A nanobody against a DUF3892 domain-containing protein

An oily isoleucine sat on a helix, with a lysine on one side and a tyrosine on the other. Around it lay our site, on a DUF3892 domain-containing protein from Lactobacillaceae. All the structures and binding effects here were inferred by computation, not observed in experiments.

The target had this sequence: MSENVFFNPGQAVASSFDYHEAYVAAKIYRQKNNHELLLVQEKGTGKPYYVFDAAATKDNNQPTKNYHLVNRLK

The starting nanobody had this one: QVQLQESGGGLVQAGGSLRLSCAASGSISSFDFLGWYRQAPGKEREFVAAIIKGGGDEYADSVKGRFTISRDNAKNTVYLQMNSLKPEDTAVYYCAVVNYDNLFKFYWGQGTQVTVSS

A model of the two together, with the target as the first chain:
Amino acid sequence: MSENVFFNPGQAVASSFDYHEAYVAAKIYRQKNNHELLLVQEKGTGKPYYVFDAAATKDNNQPTKNYHLVNRLK
Amino acid sequence: QVQLQESGGGLVQAGGSLRLSCAASGSISSFDFLGWYRQAPGKEREFVAAIIKGGGDEYADSVKGRFTISRDNAKNTVYLQMNSLKPEDTAVYYCAVVNYDNLFKFYWGQGTQVTVSS
Repeated sequence: MSENVFFNPGQAVASSFDYHEAYVAAKIYRQKNNHELLLVQEKGTGKPYYVFDAAATKDNNQPTKNYHLVNRLK
Repeated sequence: QVQLQESGGGLVQAGGSLRLSCAASGSISSFDFLGWYRQAPGKEREFVAAIIKGGGDEYADSVKGRFTISRDNAKNTVYLQMNSLKPEDTAVYYCAVVNYDNLFKFYWGQGTQVTVSS
């Protein structure tokens, strides 16, 4: 069961169509920056996975997308 | 560019052991991720084990308790100790490294064949 989260796509720190590649990027980023990361995916078939910093600022008038949360790396 | 060369593969009976080596052309201490993957004929490549810099070792559920990843930074070599081998472990085994600074790009070796007979 996934929850919905909203991020500006340009704030993604990594993306991949392969879940494991996105997961590896998230793990590396977390270890280097000690930040909580969200591994997410757009709803739909064949959509890539994205990695966002949980603290990413949703600045002002930037458009956001709705993503399903797939994994949270604390 | 880093170059990776796997070795130590071969034919082994079920229940046996093999130790794979992955020699790197440069220092492995700087990589953020050192891992082993495998690909059986007609199947997609799957994760086996990894060392994450600053973190712990990770293993696929199918190999936990049987496989151990390790490294020797002085020799720029990553190892995979494989015990209690099963026919289902038959695959080409690849070593891979990943770095944050290279946009998380995977660098792969050429692979070594492991064949486990029943």

Numbering ran sequentially along each chain, without an antibody scheme. That isoleucine was the target's Ile28, part of a greasy strip with Val24, Ala25 and Tyr29. The nanobody covered the strip with Phe33 from CDR1 and Val98, Tyr100, Phe104 and Phe106 from CDR3. Around it, the binder's Asp32, Glu58 and Arg45 formed salt bridges with the target's Lys32, Lys27 and Glu21, respectively. Every replacement was made in the running best, initially this design.

We began in CDR2 with Gly55 to Leu, which was predicted to make the binder more potent. Glycine had only grazed the target's Gln31, whereas leucine rested against both Lys27 and Gln31, probably exploiting the carbon stems of these polar side chains. The framework's Trp108 also gained contact with the target's Glu21. Leu55 was carried forward.

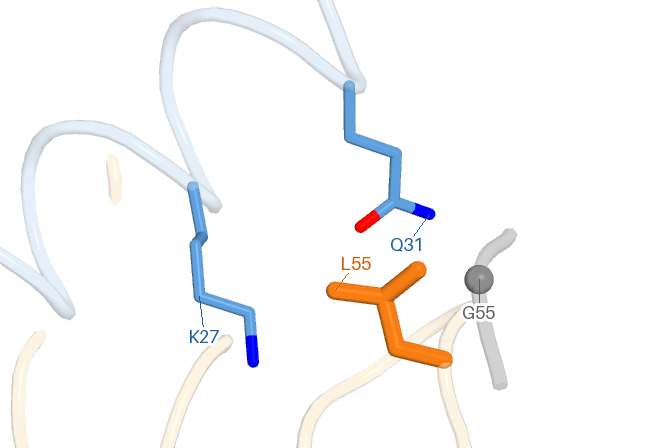
Gly55 to Leu, with the old side chain gray, the new one orange and the target's Lys27 and Gln31 blue. These views use one predicted model apiece and draw its polar contacts as dashes; the text follows the consensus of the predictions, so the two can differ.

Gly54 to Gln in CDR2, with Phe106 to His in CDR3, scored far below the running best for predicted binding. Gly54 had brushed the target's Gln31, and Phe106 had lain against Glu21 and Val24. The mutant could not be docked reliably, so it was only an inference that the more polar histidine suited the valine poorly.

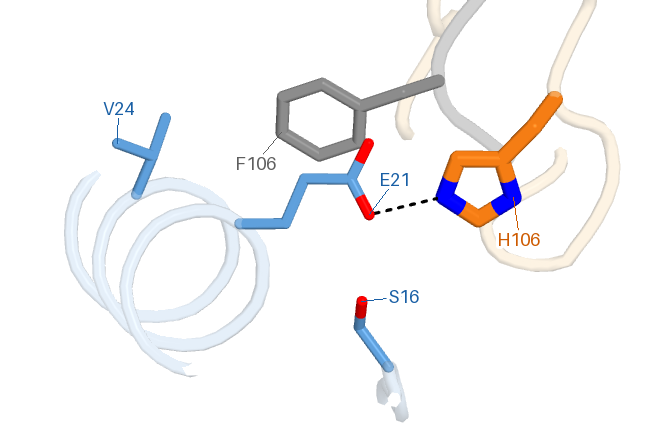
Phe106 to His, with the target's Ser16, Glu21 and Val24.

Benchmarked against the running best, a mutant combining Phe33 to His, Tyr100 to Ala and Leu103 to Tyr ranked far lower in computed binding. Phe33 had covered the target's Val24. Tyr100 had touched Ile28, Tyr29 and Lys32 and hydrogen-bonded to Asn33, while its CDR3 neighbor Leu103 had met Ala25, Ile28 and Tyr29. No dependable complex emerged, perhaps because so much hydrophobic cover changed at once.

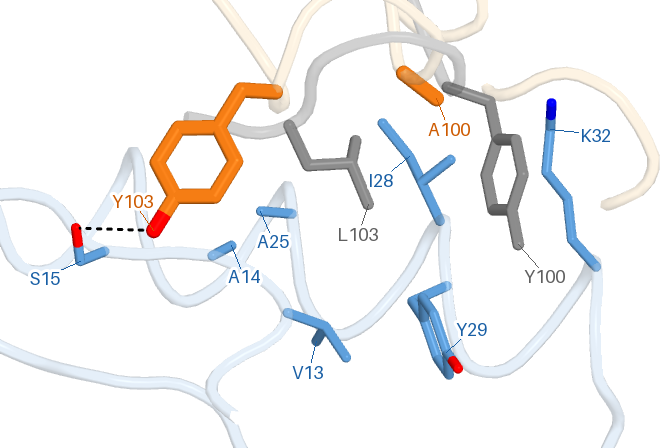
Leu103 to Tyr and Tyr100 to Ala, with target residues including Ala25, Ile28, Tyr29 and Lys32.

Leu55 to Gln with Phe104 to Tyr was expected to weaken binding. Leu55 had leaned on the target's Lys27 and Gln31, and Phe104, in this running best, on Val13, Ala14 and Ser15. Both replacements added polar groups, which can be costly to bury, but the mutant's placement was too uncertain to check that.

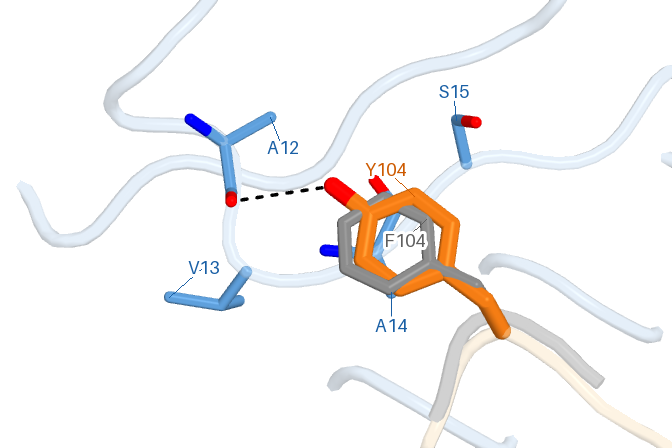
Phe104 to Tyr, with the target's Ala12, Val13, Ala14 and Ser15.

Scoring placed Asp32 to Glu with Phe106 to Ile far below the running best in predicted affinity. In CDR1, Asp32 had touched the target's Ile28 and paired with Lys32. Glutamate kept the charge on a longer arm, while isoleucine removed the flat ring from Glu21 and Val24. Shape may have mattered, though no trustworthy binding geometry was found.

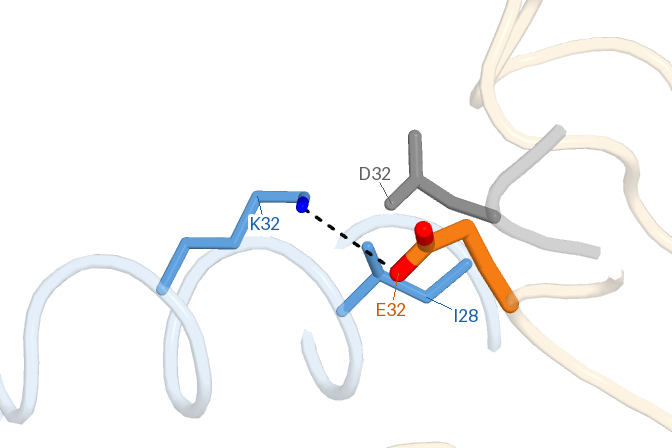
Asp32 to Glu, with the target's Ile28 and Lys32.

The mutant with Asp32 to Asn and Phe104 to Lys ranked far lower for modelled binding. Asparagine lacked the charge that had attracted the target's Lys32, and lysine put a charge where a ring had met Val13, Ala14 and Ser15. Either could have hurt, and the model settled on no clear arrangement.

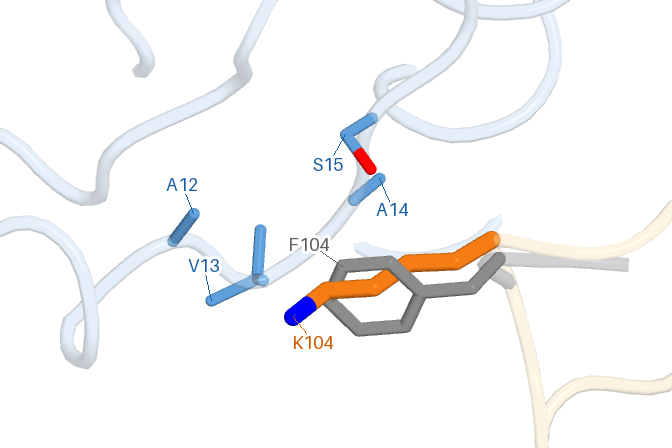
Phe104 to Lys, with the target's Ala12, Val13, Ala14 and Ser15.

Tyr100 to Arg with Phe106 to Tyr was predicted to leave the binder less potent. Arginine brought positive charge to a position beside the target's Ile28, Tyr29 and Lys32, and tyrosine added a hydroxyl to the ring facing Glu21 and Val24. Repulsion from the lysine was plausible, but the new contacts could not be established.

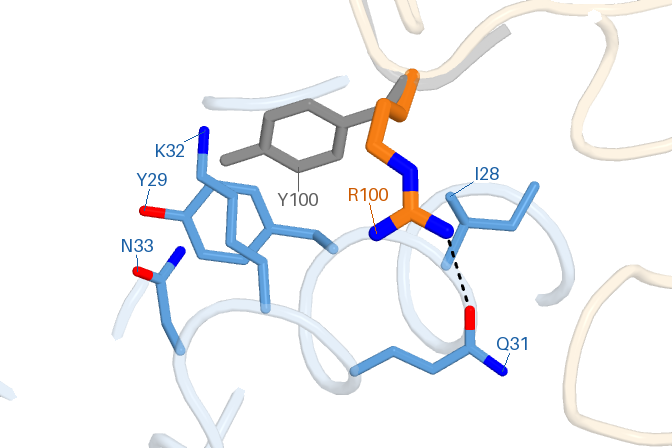
Tyr100 to Arg, with the target's Ile28, Tyr29, Gln31, Lys32 and Asn33.

Computed binding for Tyr100 to Thr with Phe104 to Arg fell far below the running best. One ring had covered the target's Ile28 and Tyr29, the other Val13 and Ala14. A short polar side chain and a charged one presumably made poor substitutes, although this complex also remained unresolved.

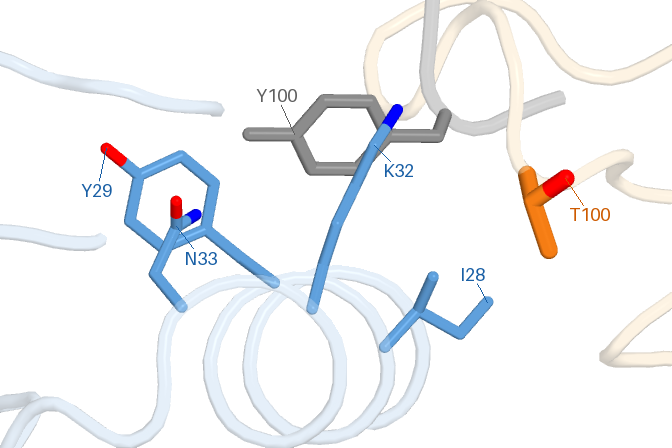
Tyr100 to Thr, with the target's Ile28, Tyr29, Lys32 and Asn33.

Against the running best, Ile52 to Phe in CDR2 with Val98 to Ala in CDR3 ranked higher for predicted binding. Ile52 had only skimmed the target's Lys27 and Ile28, while phenylalanine settled onto Val24 and Lys27. Position 98 went from brushing Val24 and Ile28 to brushing Ile28 alone. The larger ring may have filled a gap, with alanine leaving it room, but the two were not tested separately. Both were kept.

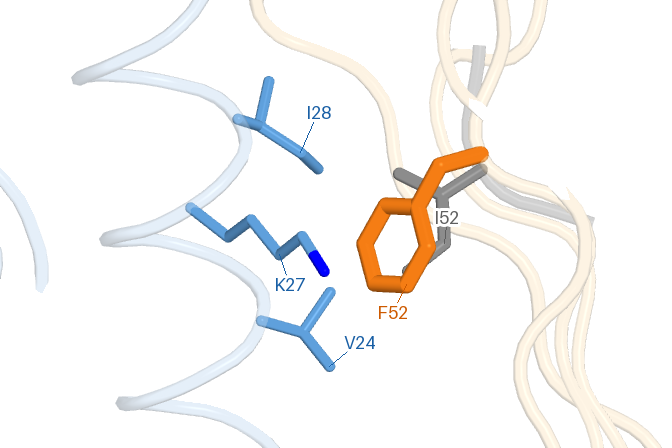
Ile52 to Phe, with the target's Val24, Lys27 and Ile28.

Phe33 to Gly with Phe106 to Met was expected to lower affinity. Glycine gave up the contact with the target's Val24 and merely grazed Ile28, while methionine still reached Glu21 and Val24. The missing CDR1 ring was the visible loss, although methionine might also have fitted less snugly.

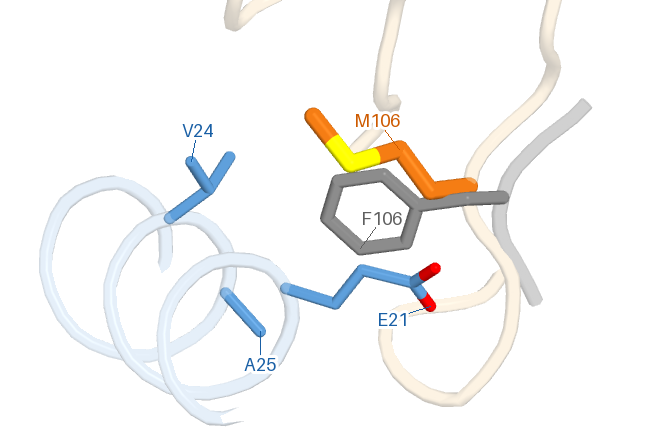
Phe106 to Met, with the target's Glu21, Val24 and Ala25.

Scoring put Gly56 to Pro with Tyr100 to Phe above the running best in predicted binding. Position 56, in CDR2, made no lasting contact either way. Tyr100 had touched the target's Ile28, Tyr29 and Lys32 and hydrogen-bonded to Asn33. Phenylalanine lost that bond but lay against Val13, Ala14, Ala25, Ile28 and Tyr29, with a backbone hydrogen bond to Lys32.

Elsewhere, the binder's Asp101 gained a salt bridge to the target's Lys32 and Phe104 picked up Glu21 and Val24, while Arg45 lost a salt bridge to Asp18. Shedding the hydroxyl probably let the ring enter a greasier recess, though proline could have helped by stiffening its loop. Both stayed.

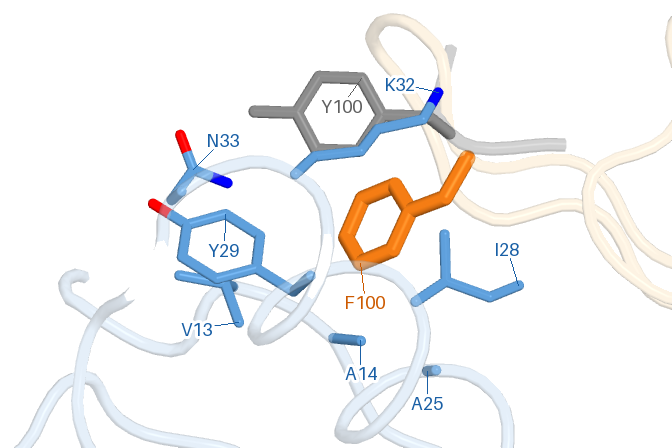
Tyr100 to Phe, with the target's Val13, Ala14, Ala25, Ile28, Tyr29, Lys32 and Asn33.

By comparison, Phe100 to Leu with Lys105 to Arg ranked lower for computed binding. Leucine held the target's Ile28 and Tyr29 but lost Val13, Ala14, Ala25 and the backbone bond to Lys32, and the binder's Asp101 lost its salt bridge. Neither CDR3 residue at 105 engaged the target steadily, which suggested that leucine was too small for the recess.

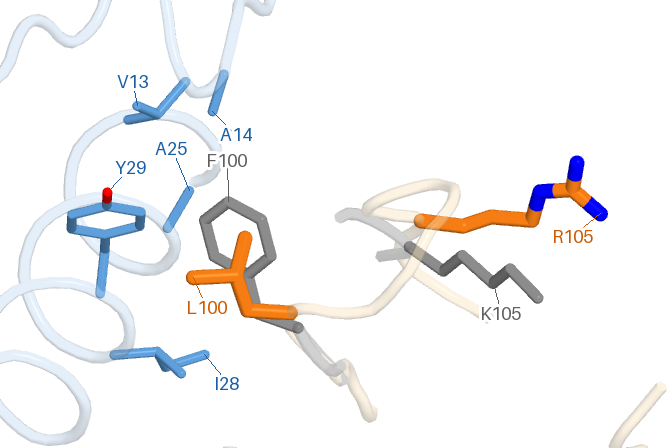
Phe100 to Leu and Lys105 to Arg, with the target's Val13, Ala14, Ala25, Ile28 and Tyr29.

Three CDR3 replacements, Asn99 to Arg, Asp101 to Ser and Leu103 to Arg, were together predicted to strengthen binding. Positions 99 and 103 had no consistent target contact before or after, and serine traded the salt bridge with the target's Lys32 for a glancing touch. The contacts did not explain the gain. All three were carried forward.

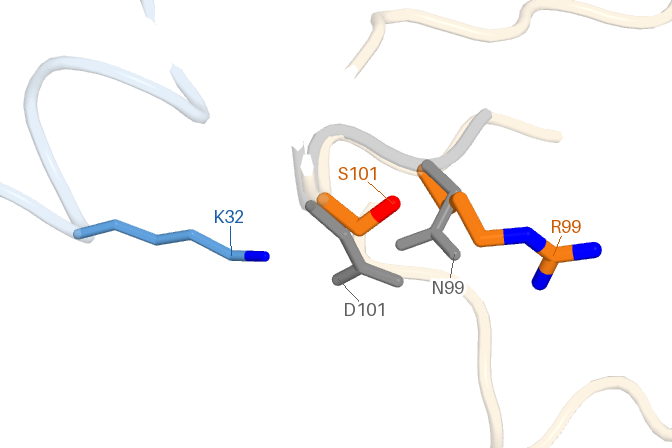
Asp101 to Ser and Asn99 to Arg, with the target's Lys32.

Asp32 to Glu, Ala98 to Asn and Phe104 to Asp scored far below the running best in modelled affinity. Glutamate kept the salt bridge to the target's Lys32 but left Ile28. Asn98 lost alanine's light touch on Val24 and Ile28, Asp104 abandoned Glu21, Val24 and Ala25, and the binder's Phe100 slipped off Ala14. Framework contacts with the target's His20 and Asp18 were rearranged, with some gains that apparently could not offset uncovering the greasy strip.

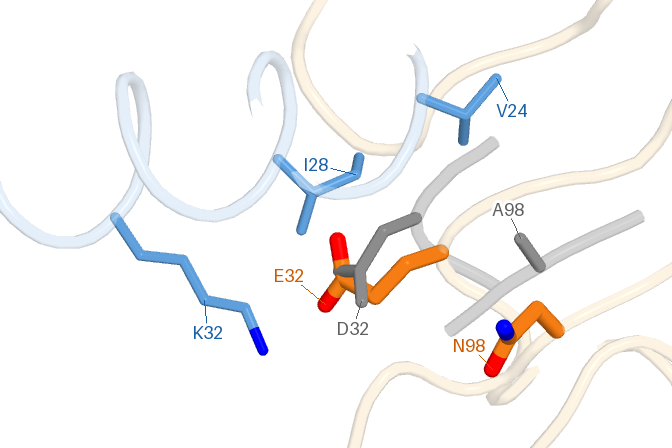
Asp32 to Glu and Ala98 to Asn, with the target's Val24, Ile28 and Lys32.

Benchmarked in turn, Phe52 to Tyr with Phe100 to Arg ranked far lower for predicted binding. Tyrosine retained the target's Lys27 but lost Val24 and Ile28. Arginine retained only Tyr29, giving up Ala14, Ala25, Ile28 and the backbone bond to Lys32. Both positions seemed to prefer a wholly nonpolar ring.

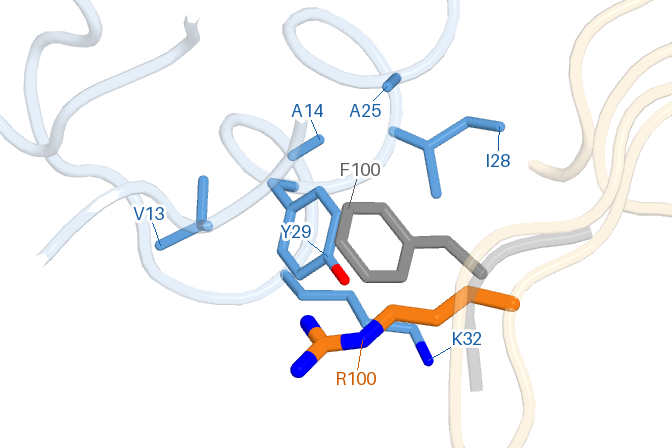
Phe100 to Arg, with the target's Val13, Ala14, Ala25, Ile28, Tyr29 and Lys32.

Ala98 to Ser with Phe106 to Leu was expected to make the binder far less potent. Serine lost the light contact with the target's Val24 and Ile28. Leucine kept Glu21 and Val24, adding His20 and a backbone hydrogen bond to Glu21. Meanwhile, the binder's Phe104 gained Ile28, and Phe100 came to rest against Lys32 but lost Ala14, Ala25 and its backbone bond. CDR3 seemed to have shifted, drawing that ring out of its recess.

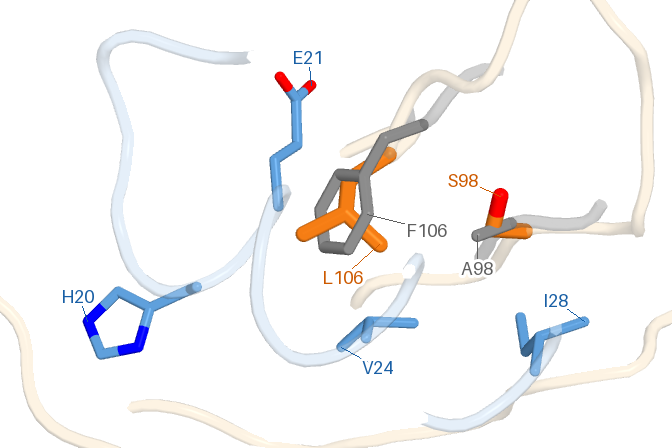
Phe106 to Leu and Ala98 to Ser, with the target's His20, Glu21, Val24 and Ile28.

The best design overall therefore carried Phe52, Leu55, Pro56, Ala98, Arg99, Phe100, Ser101 and Arg103. Its predicted binding ranked far above the start, and its interface was modelled with confidence.

Its sequence was: QVQLQESGGGLVQAGGSLRLSCAASGSISSFDFLGWYRQAPGKEREFVAAIFKGLPDEYADSVKGRFTISRDNAKNTVYLQMNSLKPEDTAVYYCAVARFSNRFKFYWGQGTQVTVSS

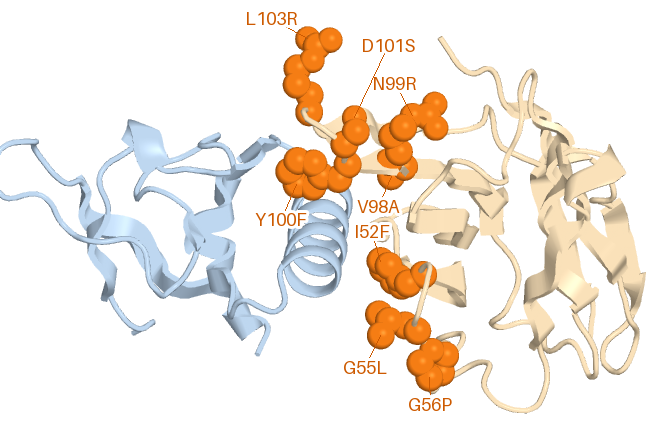
The whole final complex, with the target pale blue, the binder pale orange and side chains differing from the start as orange spheres.

So what did this target want? The predictions favored phenylalanines over its greasy strip: the binder's Phe100 reaching Ala14, Ala25, Ile28 and Tyr29, Phe104 and Phe106 over Glu21 and Val24, Phe52 across Val24, Lys27 and Ile28, and Phe33 on Val24. They also favored a small nonpolar residue at binder position 98 and leucine at 55, against the target's Lys27 and Gln31. Around the edge, the binder's Asp32 and Glu58 paired with the target's Lys32 and Lys27, while the framework's Tyr37 and Arg45 met His20 and Trp108 met Glu21.

The predictions argued against shrinking those rings or giving their positions a charge or even a hydroxyl, and against polar residues at 98. Only Leu55 was introduced alone, so the other preferences rested on combined replacements. Above all, the predictions favored keeping the target's hydrophobic strip closely covered, with charged partners at its rim.